The starting design was a 66-residue minibinder with three helices, which sat against its target, a GFA family protein from Pseudomonadota, mainly through its third helix.

Target: MQRTARCHCGNLTVECRGEPVNVFMCHCEMCQRRTGTAFNLGAWFPQGDVKISGPRKSYQRSGELGAQWTFQFCPNCGTSVCWTLESVFPDQVGVAVGCFADPGFPAPTLSFYGARRHAWLTQPAATPSHLGTLGSELE

Starting design: DEELEELLKEVAKIIKKGDKKNLVKEVKKETKKHVKKYLKKGNKGDKKKAKRMTNYAMMMLAAALQ

Structure prediction before any mutation:
Amino acid sequence: MQRTARCHCGNLTVECRGEPVNVFMCHCEMCQRRTGTAFNLGAWFPQGDVKISGPRKSYQRSGELGAQWTFQFCPNCGTSVCWTLESVFPDQVGVAVGCFADPGFPAPTLSFYGARRHAWLTQPAATPSHLGTLGSELE
Amino acid sequence: DEELEELLKEVAKIIKKGDKKNLVKEVKKETKKHVKKYLKKGNKGDKKKAKRMTNYAMMMLAAALQ
């Protein structure tokens, strides 16, 4: 199975072969600011299953404990489509699930930073409760 | 799922300790230790759960590094 994520204008595309390694929600402040929405809905794929095409710019940020996050966005429309974190996932690419625009995309099974979650938002039933508690501990 | 919960509790302790220089190494080491222990307990053929344990621990680490 192959899915294609696209930026708003369509110039930047990320083709993903096979199923994602995981699908997750992150409610942290930086994810909310980056996405401009209530949370980041992301999916990690093996690098060998991902093909990035079209123009893009990178934004690199130091996260907690000095980790280097790299985000790729479209220079024409600004959509942030994918990212990497080489210190933890050297052979994987994270992809913004909303950029697939596909309501059939697999549901998240992980949710982080629940204390920053918007009060009106409920978590999917498949999200393990202990990971939700752990998300609170990462506040 | 007792084995996964035990692993994630230990990973949480390592993350809360906050040793920036060794955090990734320590989480990977603890994860490998728990996966090896799980497989030895008569679960030698359950490689799917071993991969899930590893994936959950690494995702927790990635979240902590936001």

Binder Met59 lay among target Phe24, Trp44, Phe89 and Phe112, with binder Ala62 and Ala63 against the same aromatic patch. The binder's last two residues, Leu65 and Gln66, made backbone hydrogen bonds to target Arg61, Glu64 and Trp69. Below, residues belong to the binder unless marked as the target's.

All structures and binding effects were computed rather than measured, and may be mistaken.

## Round 1: Ala62 and Ala63

Isoleucine in place of Ala62 and tyrosine in place of Ala63 were predicted to be very harmful. The alanines had rested against target Phe89 and Phe112, and the variant could not be placed reliably. The larger side chains probably lacked room.

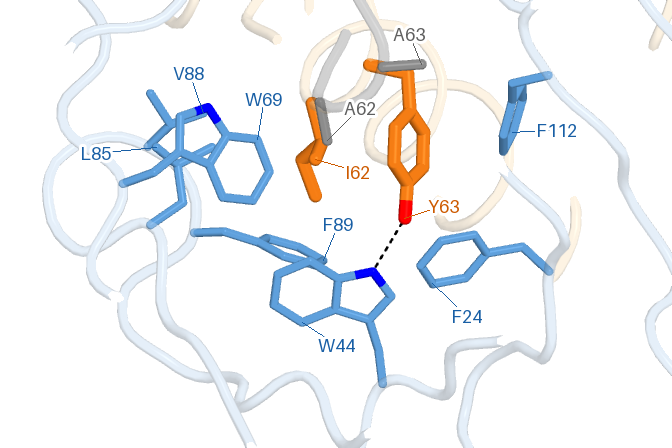
Isoleucine and tyrosine in place of Ala62 and Ala63 near target Phe89 and Phe112, with old side chains gray, new ones orange and target residues blue. The close-ups each come from a single predicted structure, whose polar contacts are dashed; the discussion ignores those that don't recur across predictions.

## Round 2: Ile15 and Leu65

With valine in place of Ile15 and lysine in place of Leu65, predicted binding was weaker. Lysine kept the backbone hydrogen bonds but brought a charge beside nonpolar target Leu65, Ala67 and Val88, a possible mismatch. Leu8 also lost contact with target Leu134.

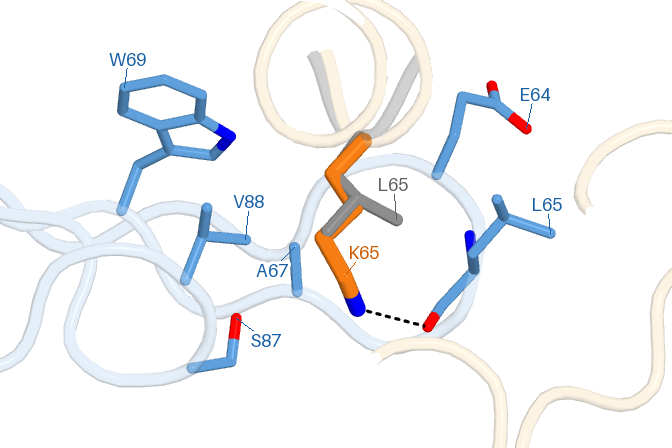
Lysine in place of Leu65, near target Leu65, Ala67 and Val88.

## Round 3: Met60 and Gln66

Valine in place of Met60 and leucine in place of Gln66 were predicted to be harmless, and the starting design remained the current lead. Position 60 still only grazed the target. Leu66 lost the backbone bond to target Glu64 but stayed against target Cys28, Trp69 and Tyr113.

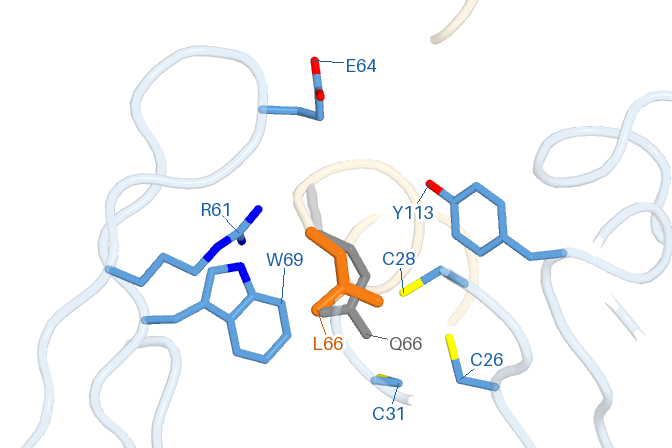
Leucine in place of Gln66, near target Cys28, Trp69 and Tyr113.

## Round 4: Leu23 and Met60

Tyrosine in place of Leu23 and histidine in place of Met60 strengthened predicted binding, and this became the current lead. Where methionine had made glancing contact, the histidine ring settled against target Phe112, His130 and Leu134. Tyrosine kept leucine's contact with target Leu65. Better packing at position 60 is a plausible cause, though neither replacement was tested alone.

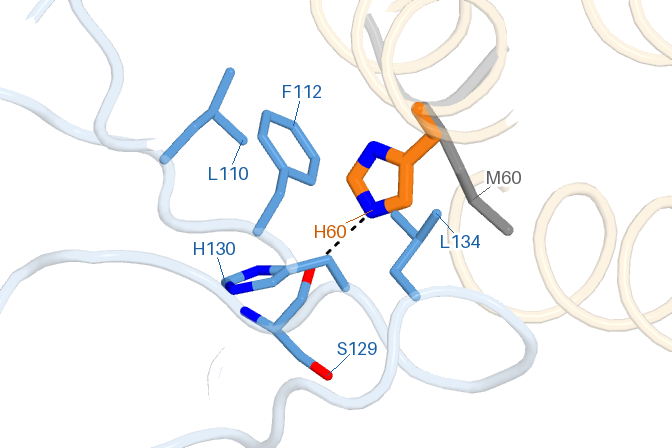
Histidine in place of Met60, near target Phe112, His130 and Leu134.

## Round 5: Lys9 and Ala64

Predicted binding held steady with leucine in place of Lys9 and methionine in place of Ala64, and neither was kept. Leu9 made no lasting contact. Methionine reached target Leu138, suggesting spare room at position 64.

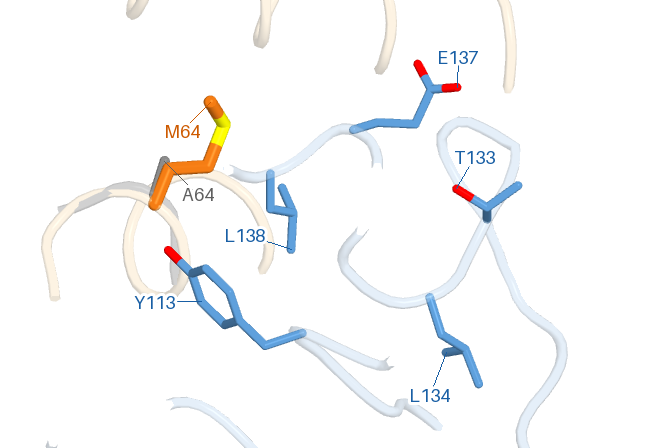
Methionine in place of Ala64, near target Thr133 and Leu138.

## Round 6: Ile15 and Ala62

Histidine in place of Ile15 and valine in place of Ala62 made predicted binding much weaker. Position 15 lost a faint contact with target Thr133. Valine touched target Trp44 and Trp69 as well as Phe89, but added contacts from a branched side chain may signal crowding.

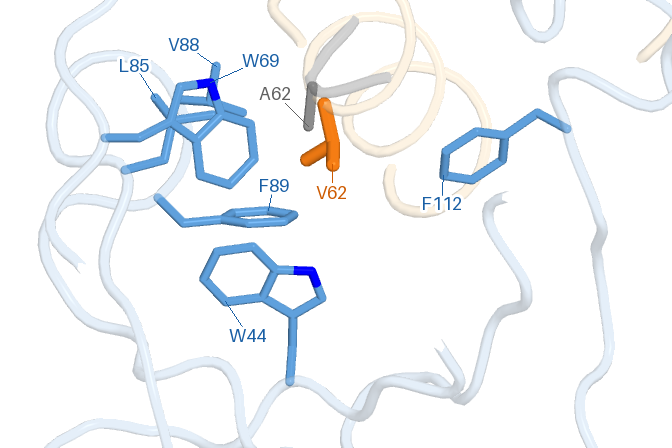
Valine in place of Ala62, near target Trp44, Trp69 and Phe89.

## Round 7: Lys16 and Leu65

Histidine in place of Lys16, paired with tryptophan in place of Leu65, was predicted to be very harmful. No dependable bound arrangement emerged. Lys16 had hardly met the target, so the likelier problem was the bulky indole where leucine had fitted against target Glu64, Leu65 and Ala67.

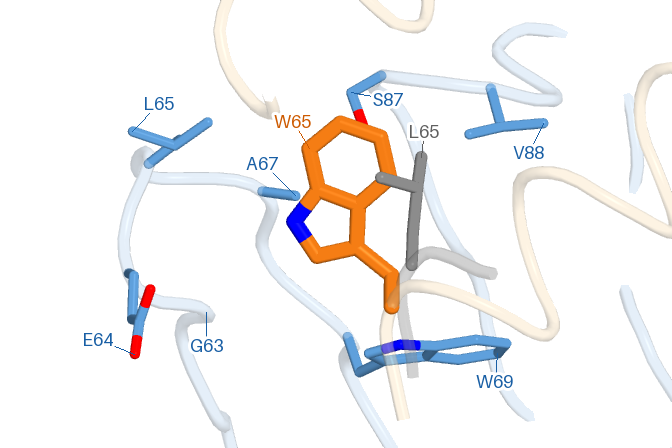
Tryptophan in place of Leu65, near target Glu64, Leu65 and Ala67.

## Round 8: Asn55 and Met59

Phenylalanine in place of Asn55 and histidine in place of Met59 were predicted to be harmless, but were not adopted. Histidine gave up methionine's contacts with target Phe24, Trp44, Leu110 and Phe112. Phenylalanine spread from target Val21 onto Asn22 and Leu110, perhaps compensating.

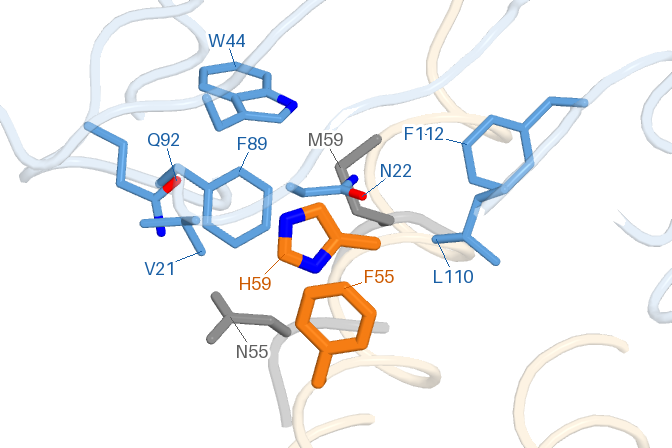
Phenylalanine and histidine in place of Asn55 and Met59, near target Val21, Asn22 and Phe89.

## Round 9: Glu5 and Lys16

Threonine in place of Glu5 and methionine in place of Lys16 left predicted binding about the same, so the current lead stood. Position 5 stayed off the target, and methionine's new contact with target Glu137 brought no evident benefit.

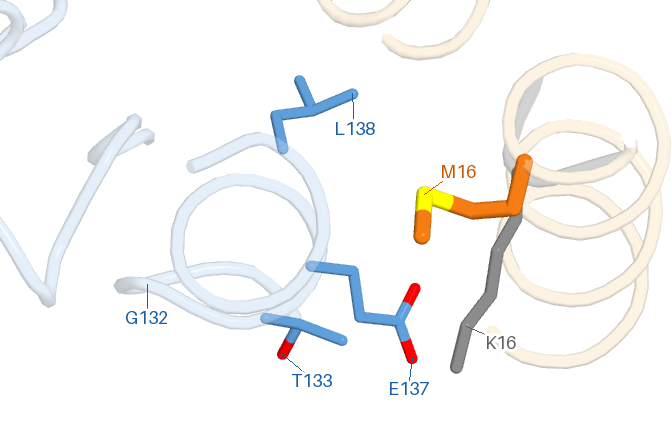
Methionine in place of Lys16, near target Gly132 and Glu137.

## Round 10: Leu61 and Ala63

Predicted binding weakened with alanine in place of Leu61 and glutamate in place of Ala63. Alanine nearly lost touch with target Val88, while glutamate lay against target Phe24, Cys26 and Phe112. Either lost packing or a carboxylate in nonpolar surroundings could explain the cost.

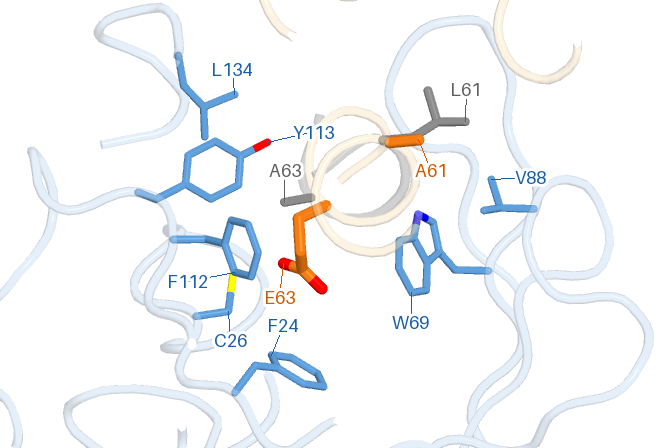
Alanine and glutamate in place of Leu61 and Ala63, near target Val88, Phe24 and Phe112.

## Round 11: Ala12 and Leu61

Glutamine in place of Ala12 and glutamate in place of Leu61 were predicted to be very harmful. Position 12 shifted from target Leu131 to Leu134, and position 61 stayed on target Val88. Both replacements set polar groups against hydrocarbon, which probably repaid little of the cost of shedding water.

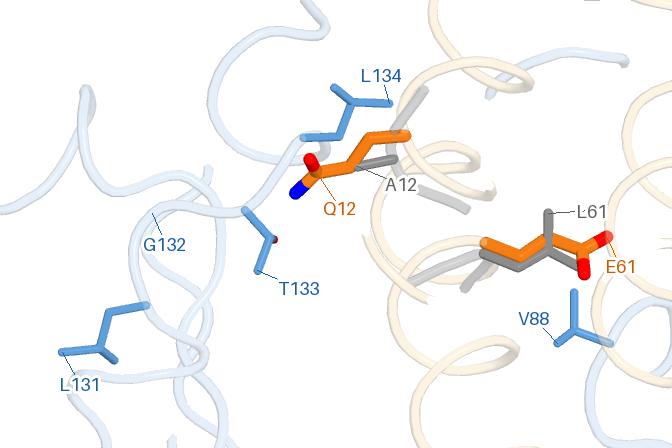
Glutamine and glutamate in place of Ala12 and Leu61, near target Leu134 and Val88.

## Round 12: Lys29 and Tyr56

Glutamate in place of Lys29 and threonine in place of Tyr56 were predicted to be helpful, and both joined the current lead. Their own contacts did not explain this: position 29 stayed off the target, while threonine lost tyrosine's hydrogen bond to target Thr109 and only brushed target Leu110. Ala12 and Ile15 now met target Leu134, so the binder may have seated differently.

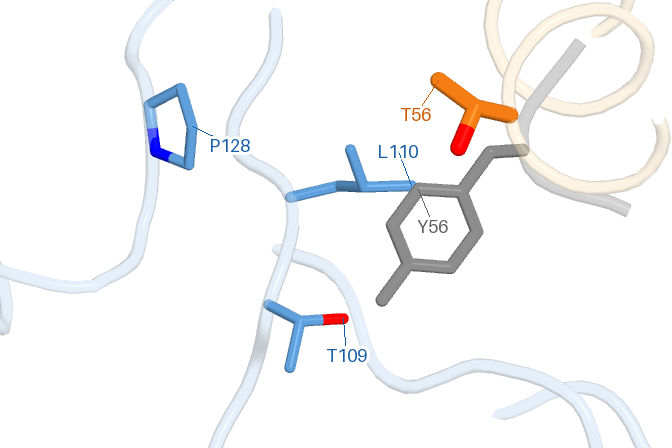
Threonine in place of Tyr56, near target Thr109 and Leu110.

## Round 13: Ile15 and Ala63

With proline in place of Ile15 and valine in place of Ala63, predicted binding was far weaker. Position 15 left target Leu134, and position 63 lost its backbone bond to target Tyr113. Proline may have distorted the first helix, and valine may have crowded the aromatic patch.

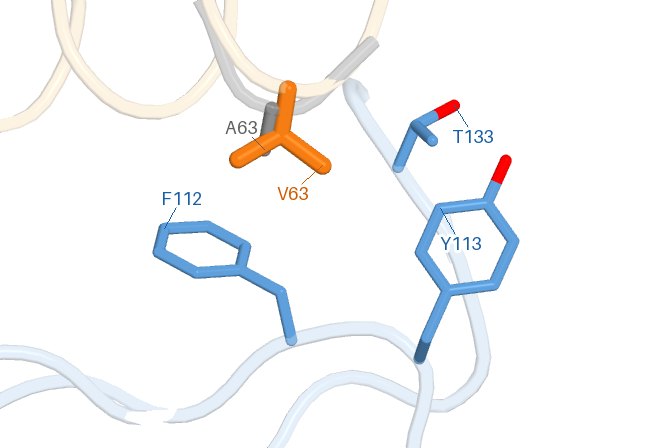
Valine in place of Ala63, near target Phe112 and Tyr113.

## Round 14: Glu3 and Tyr23

Aspartate in place of Glu3 and valine in place of Tyr23 were predicted to be harmless, though neither was carried forward. Position 3 lay outside the interface. Valine still touched target Leu65, suggesting that this contact needed no aromatic ring.

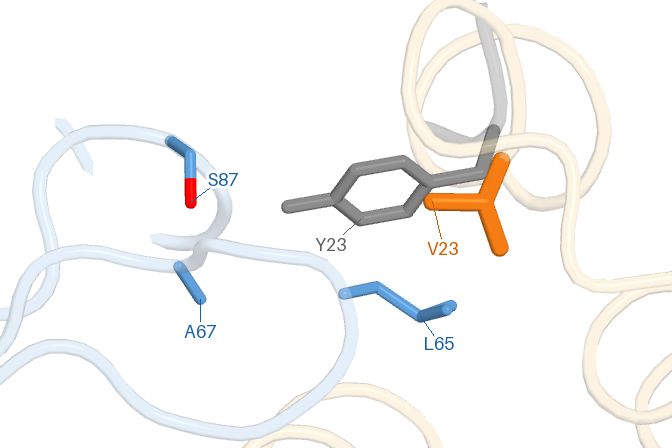
Valine in place of Tyr23, near target Leu65.

## Round 15: Ala12 and Lys47

Predicted binding barely moved with histidine in place of Ala12 and glutamate in place of Lys47, leaving the current lead unchanged. Histidine kept alanine's contact with target Leu134, so position 12 could accept some larger residues. Position 47 remained clear of the target.

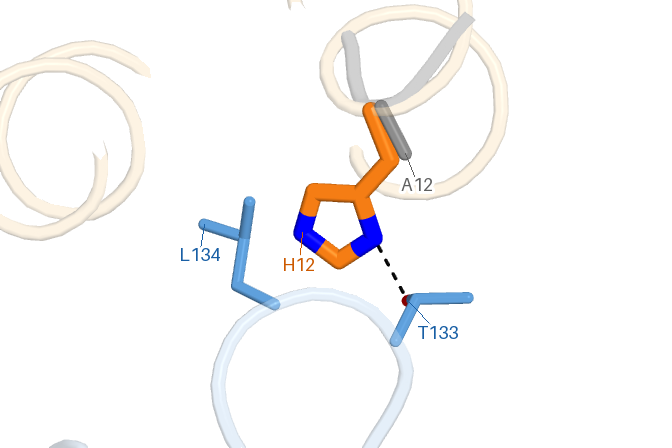
Histidine in place of Ala12, near target Thr133 and Leu134.

## Round 16: Val11 and Tyr23

Alanine in place of Val11 and glutamine in place of Tyr23 gave weaker predicted binding. They still met target Leu134 and Leu65, respectively, but a smaller side chain and a more polar one probably covered those leucines less well. Ile15 also slipped off target Leu134.

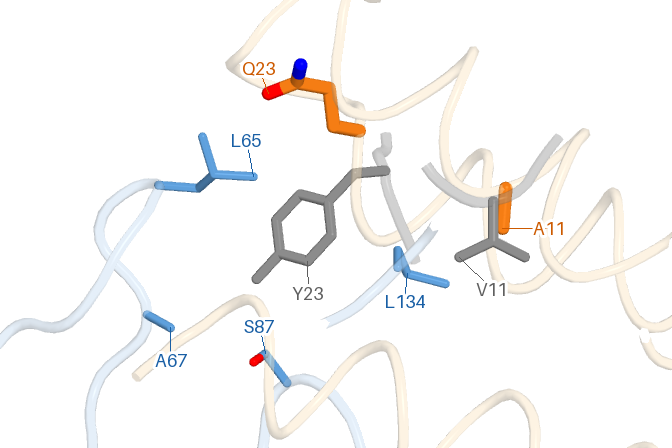
Alanine and glutamine in place of Val11 and Tyr23, near target Leu134 and Leu65.

## Round 17: Tyr23 and Met58

Glutamate in place of Tyr23, together with isoleucine in place of Met58, was predicted to be very harmful. Their contacts with target Leu65 and Phe89 persisted. Charge beside the leucine may have been costly, echoing the glutamine result, but isoleucine's branched shape could also have contributed.

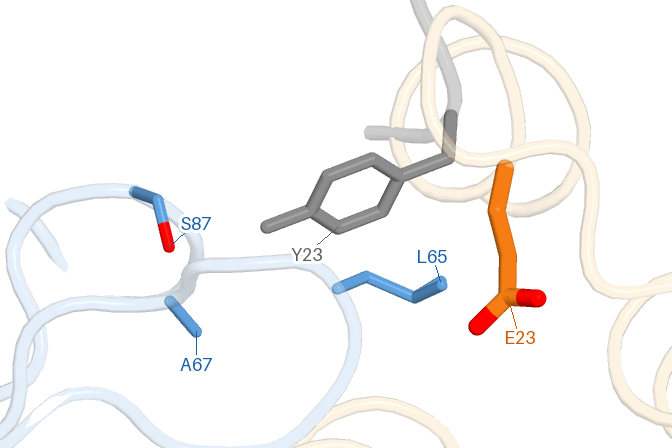
Glutamate in place of Tyr23, near target Leu65 and Ser87.

## Round 18: Ala12 and Ala63

Predicted binding was much weaker with valine in place of Ala12 and leucine in place of Ala63. Valine only skimmed target Leu134. Leucine reached target Phe24 but lost the backbone bond to target Tyr113, again suggesting too little room at position 63.

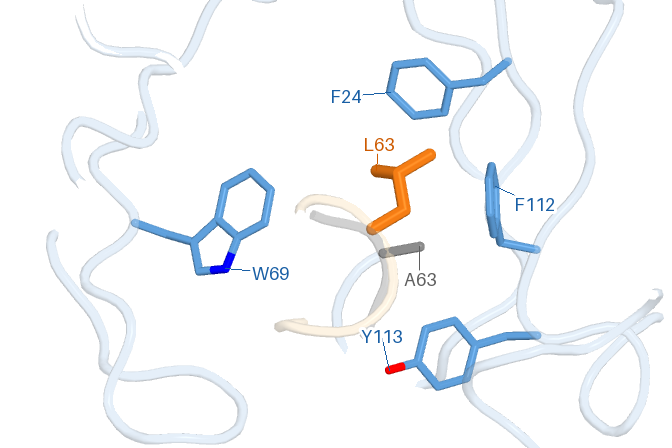
Leucine in place of Ala63, near target Phe24, Phe112 and Tyr113.

## Round 19: Ala12 and Leu61

Valine in place of Ala12 and tyrosine in place of Leu61 were predicted to be very harmful. Tyrosine stayed on target Val88, but positions 12 and 15 loosened from target Leu134, and His60 left target His130. Val12 was shared with the previous round, so tyrosine could not be singled out.

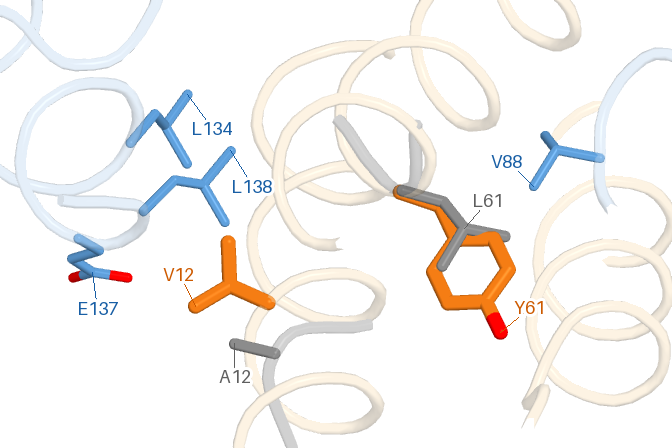
Valine and tyrosine in place of Ala12 and Leu61, near target Leu134 and Val88.

## What the predictions favored

The best design came from round 12 and carried Tyr23, Glu29, Thr56 and His60. Its predicted binding was far stronger than the starting design's, and its interface was modelled with confidence.

Final design: DEELEELLKEVAKIIKKGDKKNYVKEVKEETKKHVKKYLKKGNKGDKKKAKRMTNTAMMHLAAALQ

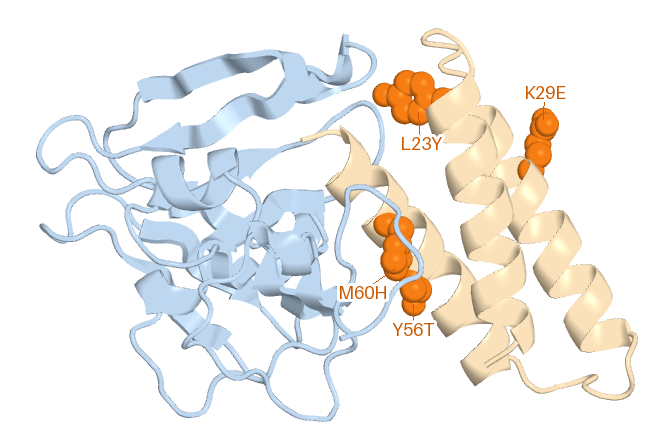
The final complex, with the target pale blue, the binder pale orange and side chains that differ from the start as orange spheres.

The predictions favored a third helix lying close against the target's aromatic patch, with small alanines at 62 and 63. Around them, Met58 and Met59 met target Phe89, Leu61 covered target Val88, and His60 bridged target Phe112, His130 and Leu134. Met59 made broad contact, although histidine was tolerated there alongside Phe55. Leu65 supplied moderate nonpolar bulk and, with Gln66, backbone hydrogen bonds.

On the flanks, the favored designs had tyrosine or valine at 23 against target Leu65, and Val11, Ala12 and Ile15 around target Leu134. Because replacements came in pairs, individual preferences remain inferences. The predictions argued against enlarging 62 or 63, putting charge at 23, 61 or 65, and using tryptophan at 65, valine at 12 or proline at 15.